Student: The target is a DUF5071 domain-containing protein from Paenibacillus: MIEDERLEQIIRSKNYIEHVPELLEGIRDLNWPNASRIVDFLKPRAREVYPFVKNVLSTNDESWIYWVLSELVSSWPNEIVKFLEEDLIVLAENLDIFVETDLLSIEILLNNNLISHQYTRELLENKEAYIKGEIGNFQPELIDEFIELENIRIEILLTDVSQIVDYVKENSKKLHIKDKYEALHRFLKSVQDILMKLDK

The starting minibinder is: MEDLFDRLEEVFRKTGDPEVIRELVDLAVRILGDDLTEEQIEQFRRALYETYKENPEDEDARRFLKFAYIFLRRWRRRR

Predicted complex (target, then binder):
């Protein structure tokens, strides 16, 4: 993360370009101090910044990739996004159930005419089939337990939210499994939404 | 009646447990969704960051907090 004084130093520098990797480190989480200011500074500077963004997209830090894609790359002109085509295709071909960087990459590619609708449909249908299989592996009895956990959580909300602390402690393992189950369904819906837009 | 957001946020500010915070963010998105204001999102952001700072050695917790903030912000983007 970058402190106020350091950020001001870089922004005022005649040669900010040598500090772009340091700025990108400051947006690994948009939750961090000054991250929004760094985004505002980098966003209009696509031609100078995109070579360093390529390095971020090749990491395994899905949160960092998400913010760079959602806050920078998605706003950039088509001619700059073209330089990132290979990186975006690699991301699109991966699977990221929780953060959905693969689906965000697909949307960026589609918006810039860098991926065919045919190949996009192929990728999404393969992801859809895989996710449906993963959902199908959950036993009905376990799904009933998730429903009961949700009912308890809603009752806590309606009575005394502080009870959530003990609820999480008592159900931690099952809640992690429930989180994956729900992420699979959210991902499936996201895939189906993109497929529907393609068929328009 | 008591603001649902204020009840969630009060627990948010008192807990240091990343798993509790993940559940509270999930509740906020599911129940409040479109009714969340930018000010309320900023209050969640600050609470997430304070918990992140307080857990410097716990990489799993820090990853969960990053995902929670992504989930909070992504909901708004898809609108």
């Amino acid at each position: 993360m970058i402190e106020d004084e350091r950020l001001e130093q870089i922004i005022r520098s005649k040669n900010y370009i040598e500090h772009v990797p340091e700025l990108l480190e400051g947006i690994r989480d948009l939750n961090w101090p000054n991250a929004s200011r760094i985004v505002d500074f980098l966003k209009p500077r696509a031609r100078e910044v995109y070579p360093f963004v390529k390095n971020v997209l090749s990491t395994n830090d899905e949160s960092w990739i998400y913010w760079v894609l959602s806050e920078l790359v998605s706003s950039w002109p088509n001619e700059i996004v073209k330089f990132l085509e290979e990186d975006l295709i690699v991301l699109a071909e991966n699977l990221d159930i929780f953060v959905e960087t693969d689906l965000l990459s697909i949307e960026i590619l589609l918006n810039n005419n860098l991926i065919s609708h045919q190949y996009t449909r192929e990728l999404l249908e393969n992801k859809e089939a895989y996710i449906k299989g993963e959902i199908g592996n959950f036993q009905p009895e376990l799904i009933d337990e998730f429903i009961e956990l949700e009912n308890i959580r809603i009752e806590i909300l309606l009575t005394d939210v502080s009870q959530i602390v003990d609820y999480v402690k008592e159900n931690s393992k099952k809640l992690h499994i429930k989180d994956k189950y729900e992420a699979l369904h959210r991902f499936l819906k996201s895939v189906q939404d993109i497929l529907m837009k393609l068929d328009k | 009646m008591e603001d649902l957001f204020d009840r969630l946020e009060e627990v948010f500010r008192k807990t240091g447990d990343p798993e509790v915070i993940r559940e509270l963010v999930d509740l906020a998105v599911r129940i409040l969704g479109d009714d969340l204001t930018e000010e309320q999102i900023e209050q969640f952001r600050r609470a997430l960051y304070e918990t992140y700072k307080e857990n410097p050695e716990d990489e799993d917790a820090r990853r969960f907090l990053k995902f929670a903030y992504i989930f909070l912000r992504r909901w708004r983007r898809r609108r």

Where do they meet?

Tutor: Binder helices 1 and 2 lie against target Arg153, Leu157, Val161 and Val168. Helices 3 and 4 cover the target's Leu30 to Pro33 loop, Tyr66, Trp67 and Val99. Every structure and outcome here is a computed prediction, with no binding measurements behind it.

Student: With that design as the template, what does Tyr69His do? Tyr69 rests on target Leu30, Asn31 and Trp67.

Tutor: Predicted binding is much weaker. Histidine keeps Leu30 and Trp67 and hydrogen-bonds to Asn31, but its smaller, more polar ring probably fills the site less well.

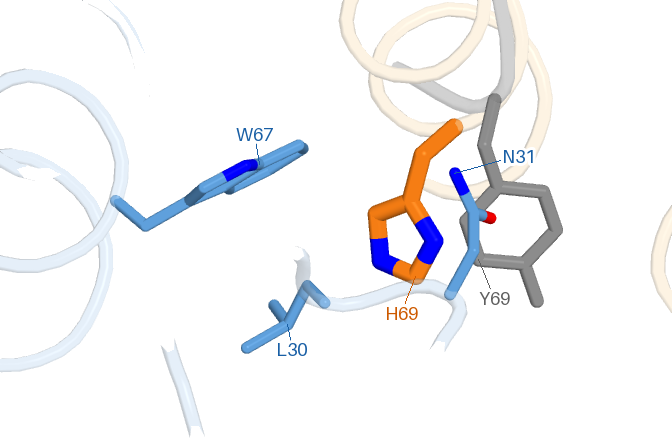
Tyr69His beside target Leu30, Asn31 and Trp67, with the old binder overlaid on the new pose (old side chain gray, new orange, target blue). Each close-up shows one of several predicted models, with close polar atoms joined by dashes; some don't hold up in repeat predictions, and the text doesn't count them.

Student: And Asp26Glu/Tyr52Arg? Asp26 pairs with target Arg153, and Tyr52 touches target Trp32.

Tutor: Predicted affinity decreases sharply. Glu26 keeps its salt bridge but nears the target's negative Asp179, while Arg52 trades Trp32 for a salt bridge with Asp29. Either could be responsible.

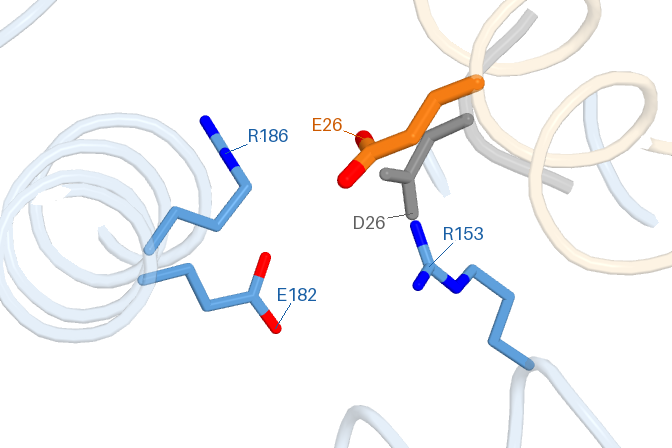
Asp26Glu with target Arg153, Glu182 and Arg186.

Student: What about Arg7Tyr/Ile70Thr? Arg7 hydrogen-bonds to the target backbone at Leu157, and Ile70 nestles among target Ser63, Tyr66, Trp67 and Val99.

Tutor: This mutant is expected to be a far weaker binder, and it has no reliable placement. Threonine may be too small and polar for that largely hydrophobic pocket, though Tyr7 could contribute.

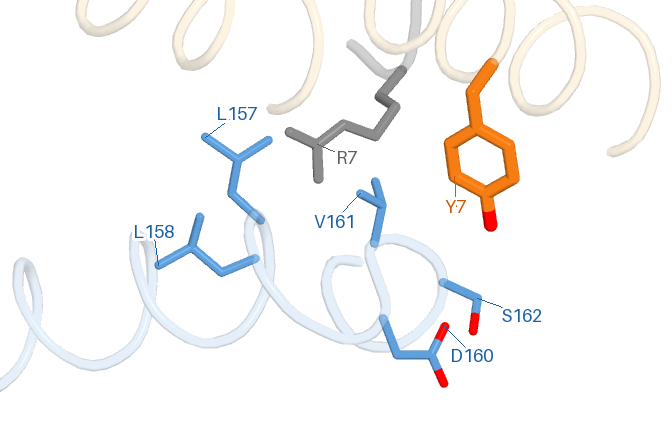
Arg7Tyr near target Leu157, Asp160 and Val161.

Student: Leu8 only grazes target Leu157 and Val161, and Tyr69 lies on Leu30, Asn31 and Trp67. How does Leu8Tyr/Tyr69His fare?

Tutor: It is computed to be highly unfavorable, with an uncertain binding mode. Tyr69His alone is already costly, so this says little about Leu8Tyr.

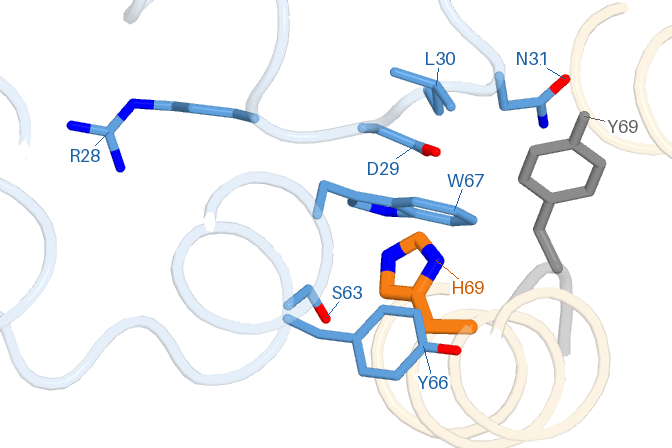
Tyr69His, overlaid on the earlier pose, near target Leu30, Asn31 and Trp67.

Student: Consider Tyr49Arg/Ile70Pro. Tyr49 covers target Met1, Trp32 and Pro33, and Ile70 fills the pocket by Trp67.

Tutor: Predicted binding is far weaker. Arg49 contacts Asn31, Trp32 and Pro33 but loses Met1, and Pro70 merely brushes target Phe98 and Arg186. Proline likely distorts helix 4 besides vacating the pocket.

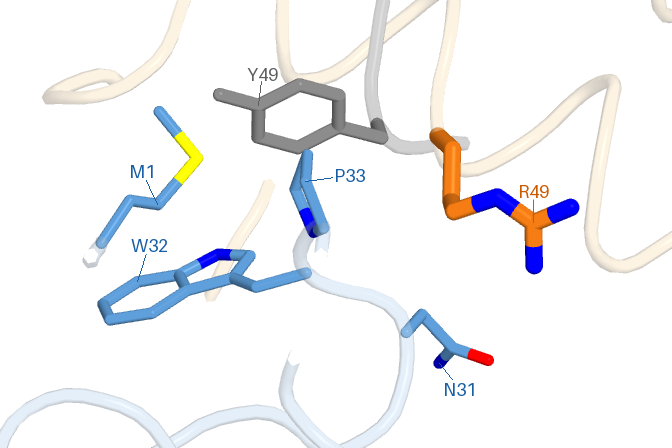
Tyr49Arg with target Met1, Asn31, Trp32 and Pro33.

Student: What of Tyr69Phe/Ile70Leu, at the neighbors that share target Trp67?

Tutor: Predicted affinity decreases. Phe69 keeps tyrosine's partners, while Leu70 loses target Ser63. Isoleucine's shape or tyrosine's hydroxyl may matter, but the pair cannot tell us which.

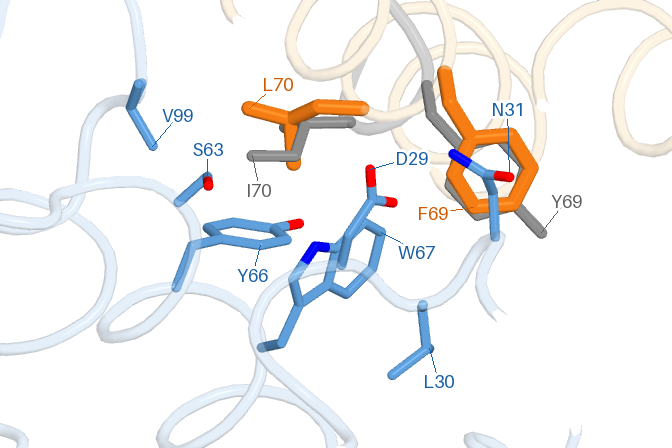
Tyr69Phe/Ile70Leu among target Leu30, Asn31, Ser63, Tyr66, Trp67 and Val99.

Student: And Val20Ala/Tyr49Lys? Val20 meets target Val165 and Val168, and Tyr49 meets Met1, Trp32 and Pro33.

Tutor: A much weaker binder is expected, and the model cannot dock it with confidence. Both replacements remove nonpolar surface, plausibly loosening both halves of the interface.

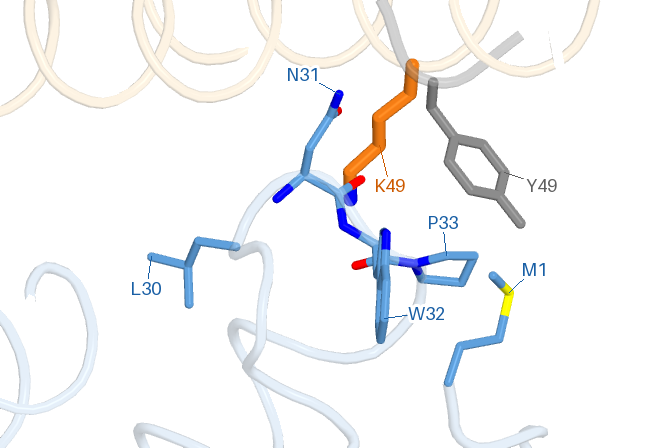
Tyr49Lys, overlaid on the earlier pose, near target Met1, Trp32 and Pro33.

Student: How about Arg45His/Arg73Asn? Arg45 hydrogen-bonds to the target backbone at Asn31, and Arg73 lies on target Trp67 while pairing with Glu71.

Tutor: That is computed to be unfavorable. His45 hardly reaches the loop. Asn73 keeps Trp67 and hydrogen-bonds to target Tyr66, but loses Glu71. Both side chains may be too short.

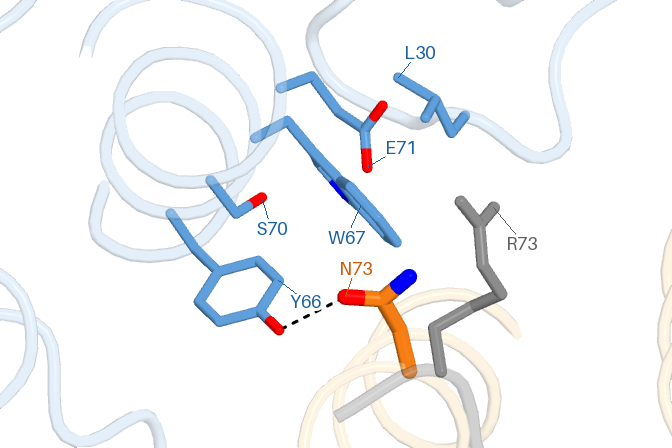
Arg73Asn with target Tyr66, Trp67 and Glu71.

Student: What does Arg30Lys/Tyr52Glu do? Arg30 pairs with target Glu182 near the positive Arg153 and Arg186, and Tyr52 touches target Trp32.

Tutor: Predicted binding is stronger, so this becomes the template. Lys30 keeps Glu182 and avoids Arg186, though target Arg153 and Lys178 are close. Glu52 hydrogen-bonds to Trp32 despite the nearby negative Asp29, and binder Leu24 gains target Ile164. The new hydrogen bond may help, but neither replacement is isolated.

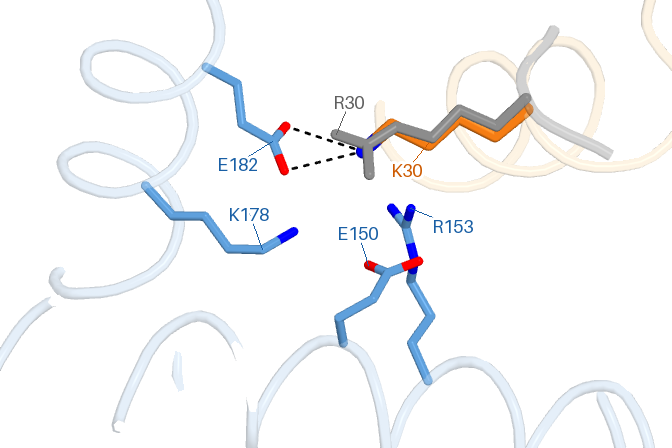
Arg30Lys with target Glu150, Arg153, Lys178 and Glu182.

Student: And Arg22Glu/Tyr49Ala? Arg22 pairs with target Asp179, and Tyr49 spans target Met1 and Asn31 to Pro33.

Tutor: Predicted affinity drops steeply, and no trustworthy complex emerges. Glutamate would presumably repel Asp179, while alanine would leave the loop uncovered.

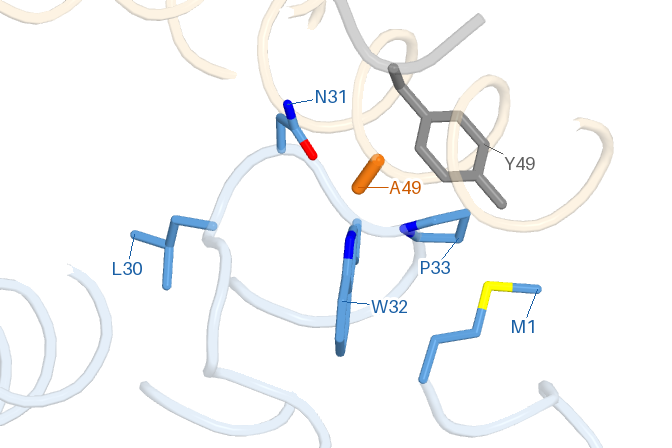
Tyr49Ala, overlaid on the earlier pose, near target Met1, Asn31, Trp32 and Pro33.

Student: What about Arg7Val/Asp26Tyr? Arg7 now just skims target Leu157, Leu158 and Val161, and Asp26 still pairs with target Arg153.

Tutor: It is expected to be a weaker binder. Val7 settles against Val161 and Tyr26 hydrogen-bonds to target Asp179, which perhaps fails to repay the lost salt bridge.

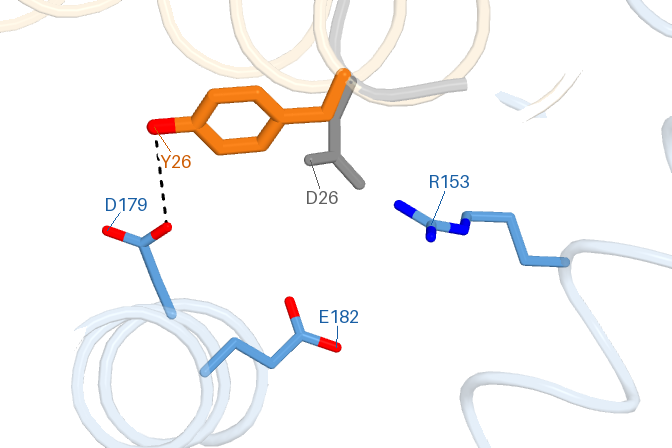
Asp26Tyr with target Arg153, Asp179 and Glu182.

Student: Take Glu23Asn/Asp35Glu. Glu23 pairs with target Arg153 and touches Ile164, Tyr167 and Val168, close to Asp179. Asp35, in a binder loop, has no lasting target contact.

Tutor: Predicted affinity increases, and both replacements join the template. Asn23 hydrogen-bonds to Arg153 and keeps Val168, while Glu35 still has no steady partner. A neutral amide may suit this partly hydrophobic spot beside Asp179, though Glu35 could act indirectly.

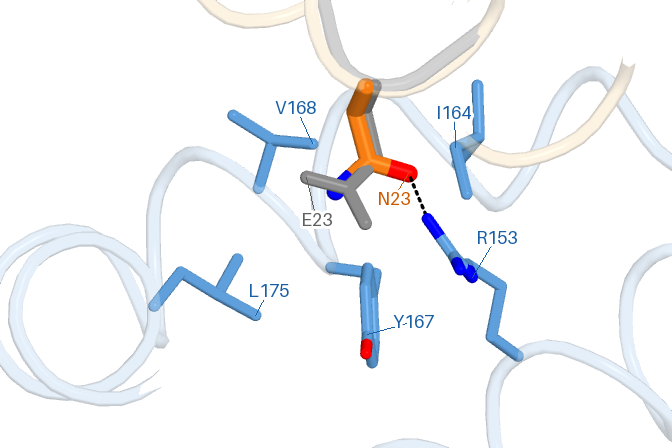
Glu23Asn with target Arg153, Ile164, Tyr167 and Val168.

Student: And Tyr49Arg/Ile70Gln? Tyr49 sits on target Met1, Trp32 and Pro33, and Ile70 against Ser63, Tyr66, Trp67 and Val99.

Tutor: The pair is computed to be strongly unfavorable, with no dependable pose. Polar side chains probably match these largely nonpolar surfaces poorly.

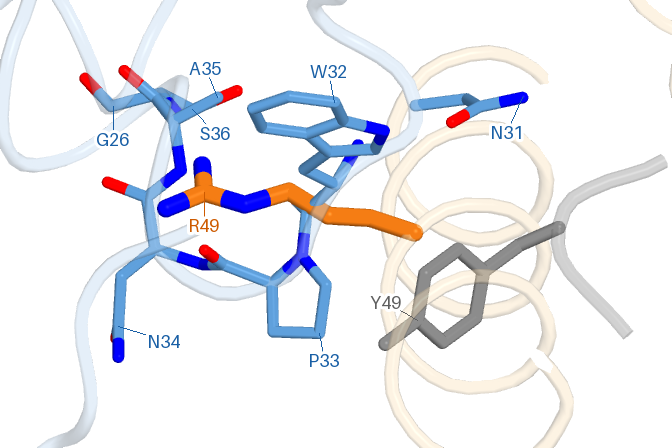
Tyr49Arg, overlaid on the earlier pose, near target Asn31, Trp32 and Pro33.

Student: How does Arg7Ile/Leu27Gln fare? Here Arg7 touches target Val161 and hydrogen-bonds to the Leu157 backbone, while Leu27 leans on target Arg153 and Leu157.

Tutor: Predicted binding is much weaker. Ile7 keeps only Val161 and Gln27 only Arg153, and binder Ile31 loses target Ile154. Both replacements give up Leu157, which suggests that covering it matters.

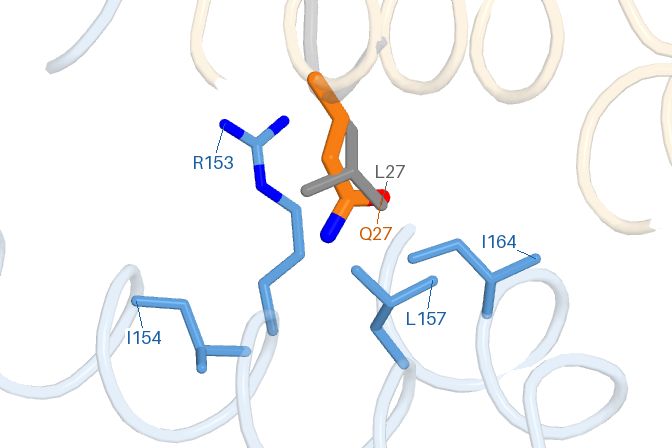
Leu27Gln with target Arg153, Ile154, Leu157 and Ile164.

Student: What about Arg73Tyr? In this template, Arg73 contacts just target Trp67.

Tutor: The mutant is expected to be a stronger binder and becomes the template. Tyr73 stays on Trp67 and hydrogen-bonds to target Glu71. It likely offers both an aromatic face and the reach that asparagine lacks.

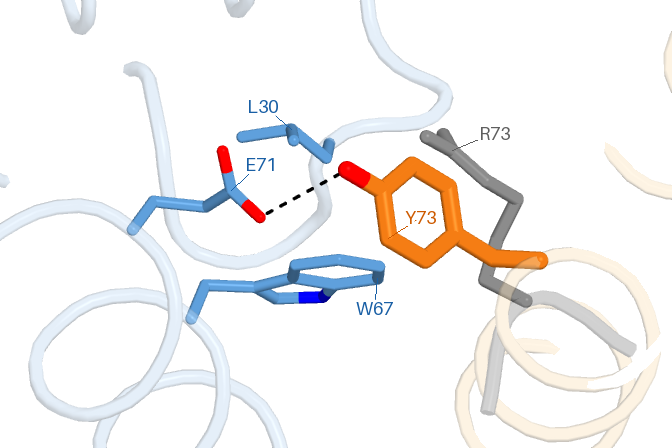
Arg73Tyr with target Leu30, Trp67 and Glu71.

Student: Which design is best overall?

Tutor: The one carrying Glu23Asn/Arg30Lys/Asp35Glu/Tyr52Glu/Arg73Tyr, with a confidently modelled interface and far stronger predicted binding than the start: MEDLFDRLEEVFRKTGDPEVIRNLVDLAVKILGDELTEEQIEQFRRALYETEKENPEDEDARRFLKFAYIFLYRWRRRR

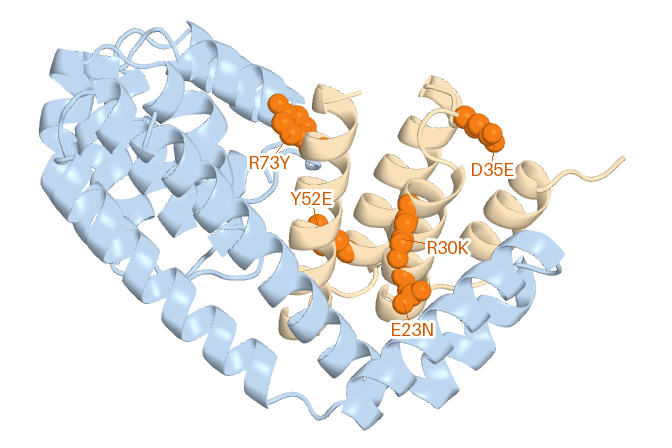
The final complex, target pale blue and binder pale orange, with side chains that differ from the start as orange spheres.

Student: So what does this target want from a binder?

Tutor: The predictions favor keeping binder Tyr49, Tyr69 and Ile70 against the target's Leu30 to Pro33 loop and the Trp67 pocket, with Tyr73 spanning target Trp67 and Glu71. Across the interface, they favor nonpolar Val20 and Leu27 on target Val168 and Leu157, neutral Asn23 and acidic Asp26 by Arg153, and basic Arg22 by Asp179. Binder Lys30 and Glu52 are favored as a pair.

They disfavor histidine at binder position 69, and mutants that put small or polar residues at 49 or 70, or proline in helix 4. Most of this evidence comes from paired replacements, so the clearest individual preferences are for tyrosine at 69 and 73.